Editing a minibinder against GlpP

The target is the glycerol-3-phosphate responsive antiterminator, GlpP.

Target sequence: MSNFIKEILERNPVIPAIKDEKGFQKALMEESEIVFILTSNLFNIKGMVEELKEKGKIVFVHADLVEGLSHSTYALEYLIKNTELDGIISTKYNLIKTAKKLNVRVIQRFFLLDSISLENSLKYARETKPDAVEILPGLMPKIIKRLSNELNLPVIAGGLITDKEDIMNALGAGASGVSTTKTQLWDV

Starting binder: MSLFDLLRGVFEGRPEHPGFWEDWEEFVKAYQEIREANRDDDDDFDDEAFDELYDKMDRKWLPYL

Folding the sequences together gives this model.
Amino acid sequence: MSNFIKEILERNPVIPAIKDEKGFQKALMEESEIVFILTSNLFNIKGMVEELKEKGKIVFVHADLVEGLSHSTYALEYLIKNTELDGIISTKYNLIKTAKKLNVRVIQRFFLLDSISLENSLKYARETKPDAVEILPGLMPKIIKRLSNELNLPVIAGGLITDKEDIMNALGAGASGVSTTKTQLWDV
Amino acid sequence: MSLFDLLRGVFEGRPEHPGFWEDWEEFVKAYQEIREANRDDDDDFDDEAFDELYDKMDRKWLPYL
């Protein structure tokens, strides 16, 4: 039941999520072992991953948001084969399945929109068996608790995390980690 | 409390983000419309339409999530 991502997050549960150049430069100097690249493009993704890997980071790339790449499995395979990424983040069922077949780590990202989307998230996570799930928005302790109990997978809380209390509430509810673009929270 | 109420509370509890619930609710409605369009054939969901919605959500909410 314990896995690679959960073990890393037990040491450092706050994940730097990089959305811009300022965040990228700060993430290079952070002690966090794992980072998310949330936005990138065809020109900069290889270099961004290289610099983070040189700092010893475990790098996840949000594959859906690499500007200039289609969401085809060919584009995903190109991304995986042409960067040193450790894993991908995606909302797309077929990309998660393809990345697993290509032996990279996967984080399946779910937007929680209504009760049916929540039930579908549980169904799809059980089918794809990702290394972790990320839920958005992240400020729903009852939902975090349910997913943590029902999935036997690390749950990462993402979205609208603005202060340390938000982080502590998510972790207390059973999240294995919290992702945030708020650079001031990365040092906590 | 329903998931709808929890979601509303998350967005409305953040006064620095006025209008965020209305924006999120538009995505909820769009999700429900795509699902309704596929009601008669649950096995043949339009994955492309859901994927496009999620792409829009990622881009819209990235600075705040």

All structures here were modelled, and every verdict on binding comes from a prediction about the interface, not from a measurement.

1. The first variant made L6F and L7I in binder helix 1, plus the loop edit E16Y. L6 had touched target I143, L7 had lain against target L113, P137 and M140, and E16 had grazed T162. It ranked lower than the starting design, which remained the reference. Y16 reached T162, but F6 only brushed M140 and I7 made no lasting contact. That hydrophobic patch may suit leucine's shape better.

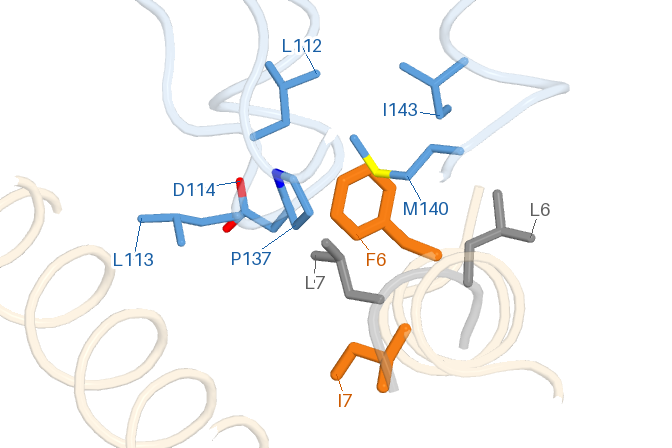
L7I and L6F near target L113, P137, M140 and I143, with old side chains gray, new ones orange and target residues blue. Dashes in these pictures mark polar contacts in a single prediction; a bond that most other predictions lack is treated as absent in the text.

2. Y31K in helix 2 came with R59Y and L62Y in helix 3. Y31 had covered target L113, D114 and S117, R59 had met L65, and L62 had touched K19, L38 and T39. A weaker binder was predicted. K31 hydrogen-bonded to S117 but left D114, Y59 kept target L65, and Y62 lost L38. Binder Q32 also lost its D114 hydrogen bond, so a looser hold there may have contributed.

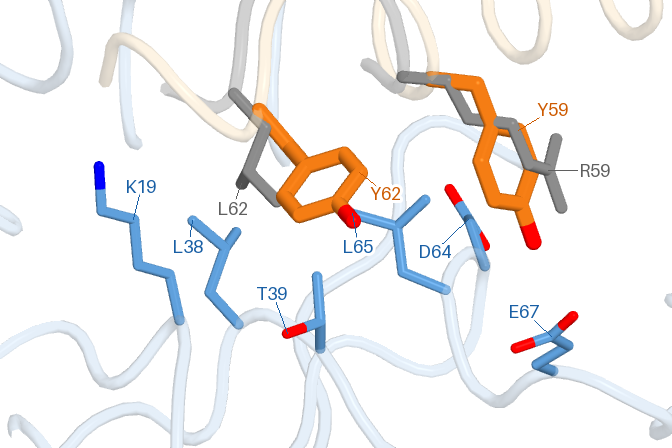
L62Y and R59Y beside target K19, L38, T39 and L65.

3. V10M and D55Y changed helices 1 and 3. V10 had rested on target P137 and L139. D55 had a salt bridge to K92 and a hydrogen bond to H71, though it sat near the like-charged D64. The variant ranked lower. Y55 leaned on target L65 and H71 without either polar bond, while M10 shifted from P137 to M140. Binder L3, L6 and L7 all shed contacts, suggesting that helix 1 had been unsettled.

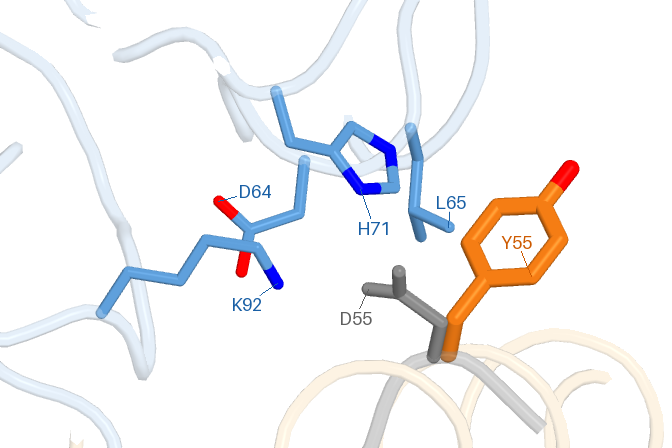
D55Y among target D64, L65, H71 and K92.

4. F11W in helix 1 was combined with V28F and Q32D in helix 2. F11 had contacted target P137 and L160, V28 had touched L113, and Q32 had hydrogen-bonded to D114. This was expected to be a far weaker binder. W11 kept only L160, F28 extended to D114, and D32 disengaged. Bulkier rings may have crowded the interface, and the target's D114 would tend to repel another aspartate.

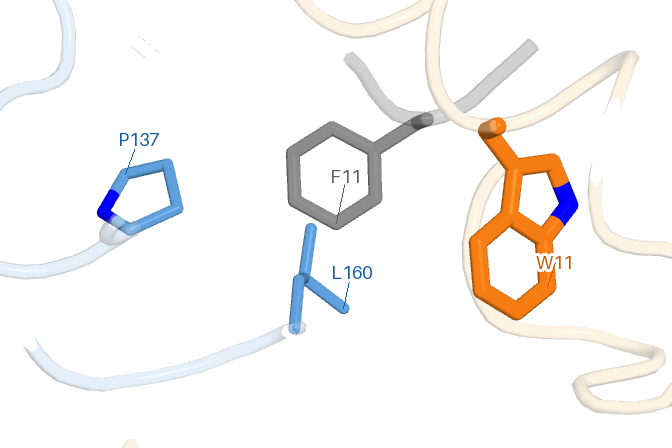
F11W with target P137 and L160.

5. Next came F11Y, Q32A and the helix 3 edit Y54I. F11 had met target P137 and L160, Q32 had bonded to D114, and Y54 had lain on T91 and F111. The ranking fell. Y11 and I54 kept the same partners, but alanine's side chain cannot hydrogen-bond to D114. That loss was one possible cost, as was binder L7 and V10 slipping off L113 and P137.

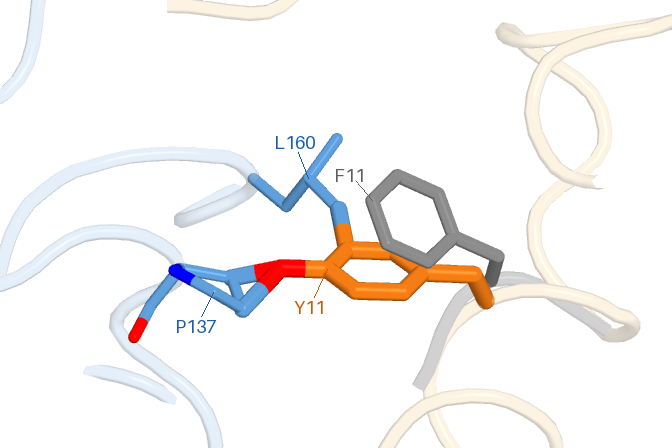
F11Y against target P137 and L160.

6. E16H and Q32H replaced a loop residue that skimmed target T162 and the glutamine bonded to D114. The reference ranked higher than this variant. H16 made no persistent contact, whereas H32 kept the bond and added I116. However, binder Y31 lost contact with D114 and R35 lost its salt bridge there, so histidine may have disturbed its neighbours.

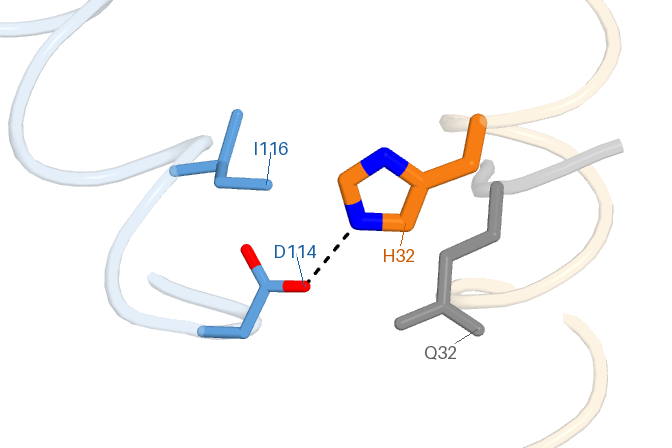
Q32H next to target D114 and I116.

7. R35Q in helix 2 was paired with L62Y. R35 had formed a salt bridge with target D114 and touched I116, while L62 had met K19, L38 and T39. Predicted binding weakened. Q35 kept I116 and hydrogen-bonded to N120, but had no charge to offer D114. Y62 again lost L38, so either edit could have been responsible.

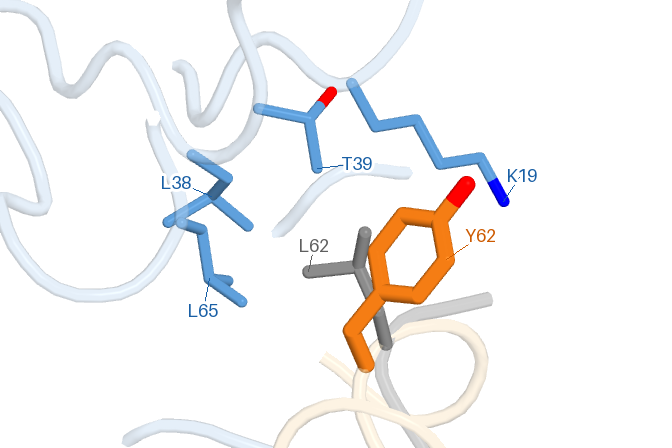
L62Y near target K19, L38 and T39.

8. R14Q altered the loop after helix 1, and Y64T the end of helix 3. R14 had a hydrogen bond to target T162 and a salt bridge to D166, and Y64 had bonded to L160 backbone to backbone. This pair ranked lower. Q14 merely rested on L160, and T64 only grazed K19 and L160. Losing these polar links probably hurt, though the two edits could not be separated.

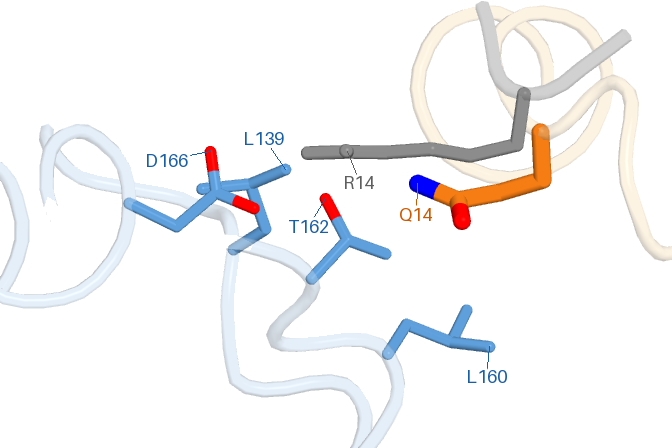
R14Q with target L160, T162 and D166.

9. F20A in helix 2, F45Q in the following loop and M57L in helix 3 came together. Neither phenylalanine had engaged the target consistently, and M57 had touched target F111 and L113. The variant ranked higher and became the reference, carrying all three edits forward. Q45 hydrogen-bonded to the backbone of Y93 and lay against Y93 and Y124, while L57 kept its partners and A20 remained uninvolved. A new foothold for the loop was a plausible reason, since glutamine can bond to backbone where phenylalanine's ring cannot.

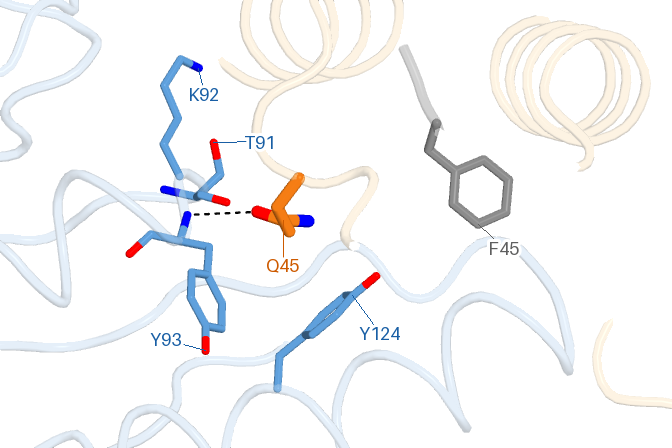
F45Q near target T91, K92, Y93 and Y124, with the old binder overlaid on the new pose.

10. W24F and W61F shrank rings in helices 2 and 3. Both tryptophans had touched target F111, L136 and P137, with W24 also reaching L113 and W61 reaching G159 and L160. The result was expected to be a stronger binder and took over as the reference. F24 kept only L113 and P137, and F61 had no stable target partner. The contacts did not explain the gain, though smaller rings may have eased crowding.

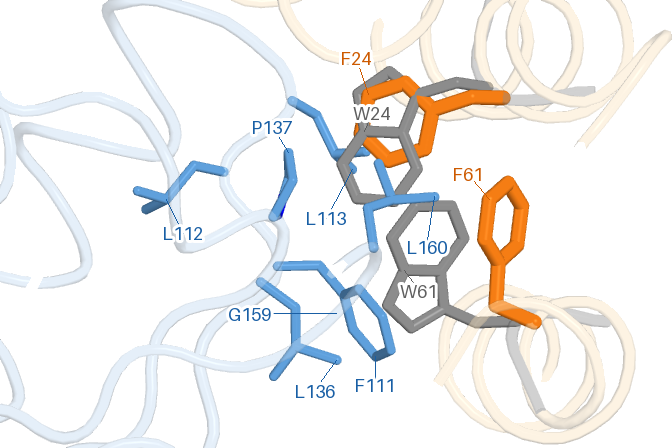
W24F and W61F by target F111, L113, L136, P137 and L160.

11. L7V and F11H in helix 1 joined L65D at the binder's C-terminus. L7 had contacted target L112, L113, P137 and M140, and F11 had met P137 and L160. Binder L65 had touched L136 and bonded through its backbone to T181. This variant ranked far lower. V7 and H11 both disengaged, while D65 gained a salt bridge to R109 but sat near the negative E134. Stripping hydrophobic contact from helix 1 was a likely cause.

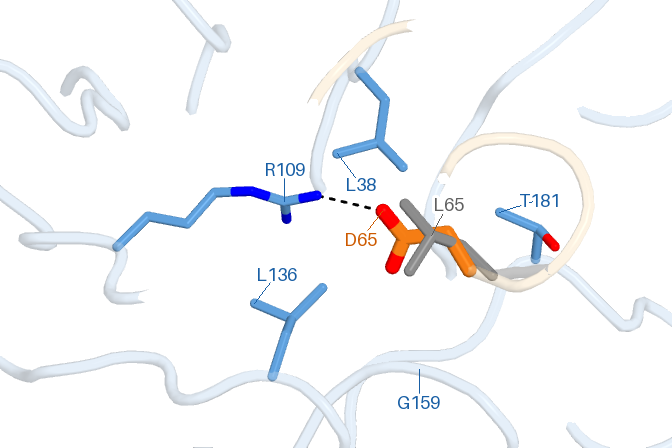
L65D among target L38, R109, L136 and T181.

12. R14L and L65H replaced the arginine bonded to target T162 and D166 and the terminal leucine beside L136 and T181. The ranking was about level, and neither edit was kept. L14 only skimmed L160 and T162, but H65 nestled against L38, L136, G158 and G159 and hydrogen-bonded to E134 and S179. Its gains may have offset the lost salt bridge, or neither change mattered much.

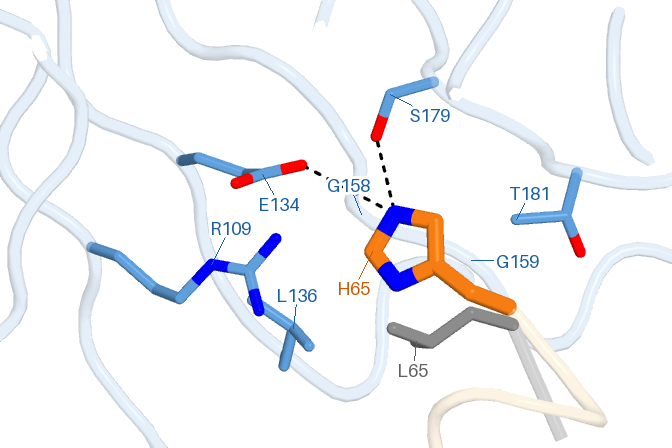
L65H with target E134, L136, G158, G159, S179 and T181.

13. F11Y returned, now with D51Y in helix 3. F11 had lain on target P137 and L160, and D51 on K92. The prediction was for a weaker binder. Y11 kept its partners and Y51 added hydrogen bonds to N94, but binder F24 lost P137 and D42 lost I116 and N120. Those losses may have outweighed the gain, or the hydroxyl at 11 may have suited its nonpolar surroundings poorly.

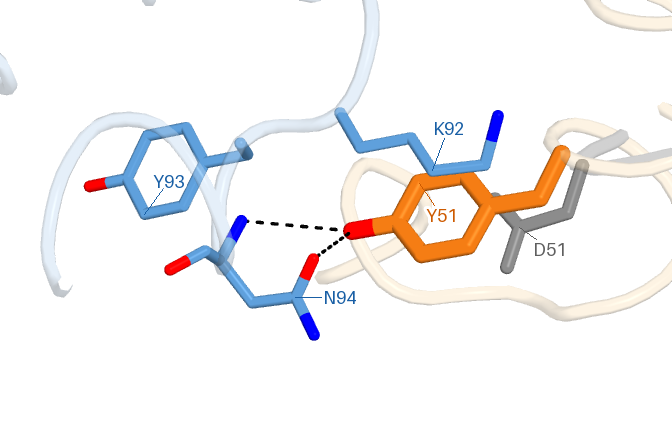
D51Y beside target K92, Y93 and N94.

14. V28I changed a helix 2 residue touching target L113, and K60F a helix 3 residue with no regular target contact. Together they ranked higher, giving a new reference. I28 stayed on L113 and F60 remained off the target, but binder Y54 and F61 both gained F111, and F61 also reached L136. The edits may have helped indirectly, by settling the helices over this hydrophobic surface.

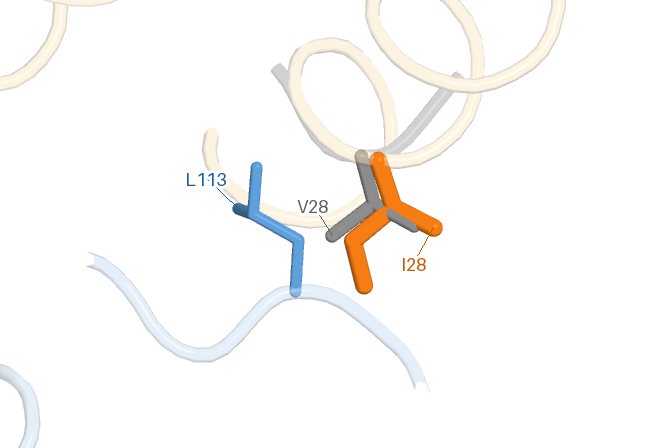
V28I against target L113.

15. D44E in the loop after helix 2 accompanied D58N in helix 3. D44 had bonded to target N120 and Y124. D58 had a hydrogen bond to H62 and a salt bridge to R109, close to the negative D64. Predicted binding hardly changed, so the reference stayed. E44 kept its bonds, and N58 hydrogen-bonded to H62, D64 and R109. Relief from repulsion may have balanced the lost salt bridge.

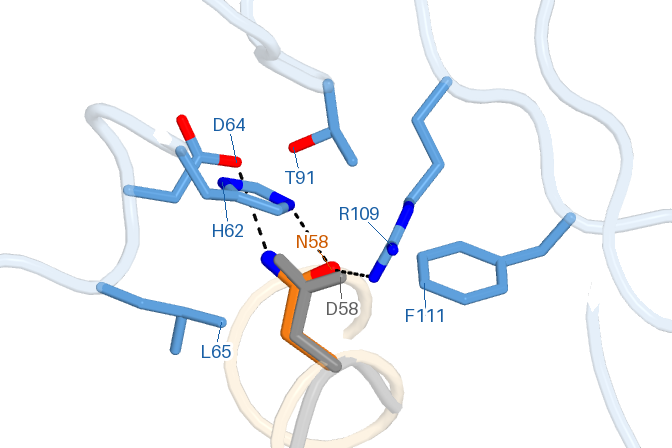
D58N among target H62, D64, R109 and F111.

The best design overall was variant 14, carrying F20A, W24F, V28I, F45Q, M57L, K60F and W61F. It ranked far higher than the start, with a confidently predicted interface.

Final binder: MSLFDLLRGVFEGRPEHPGAWEDFEEFIKAYQEIREANRDDDDDQDDEAFDELYDKLDRFFLPYL

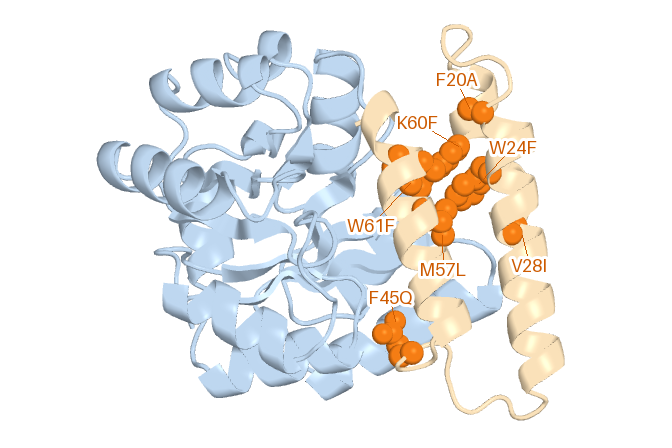
The final complex, with the target pale blue, the binder pale orange and side chains that differ from the start as orange spheres.

Since edits always came in groups, preferences at single positions remained inferences. The predictions favored hydrophobic cover for target F111, L113, P137, M140, I143 and L160: leucine at binder 3, 6, 7 and 57, valine at 10, isoleucine at 28, and phenylalanine at 11, 24 and 61. Around that core, they favored Y31, Q32 and R35 at target D114, glutamine at 45 beside Y93, and aspartate at 55 facing K92. Position 58 tolerated aspartate or asparagine, and the loss of R14 was tolerated alongside histidine at 65. They argued against beta-branched residues at 7, larger or more polar rings at 11, tyrosine at 62, and disturbing the binder's hold on D114.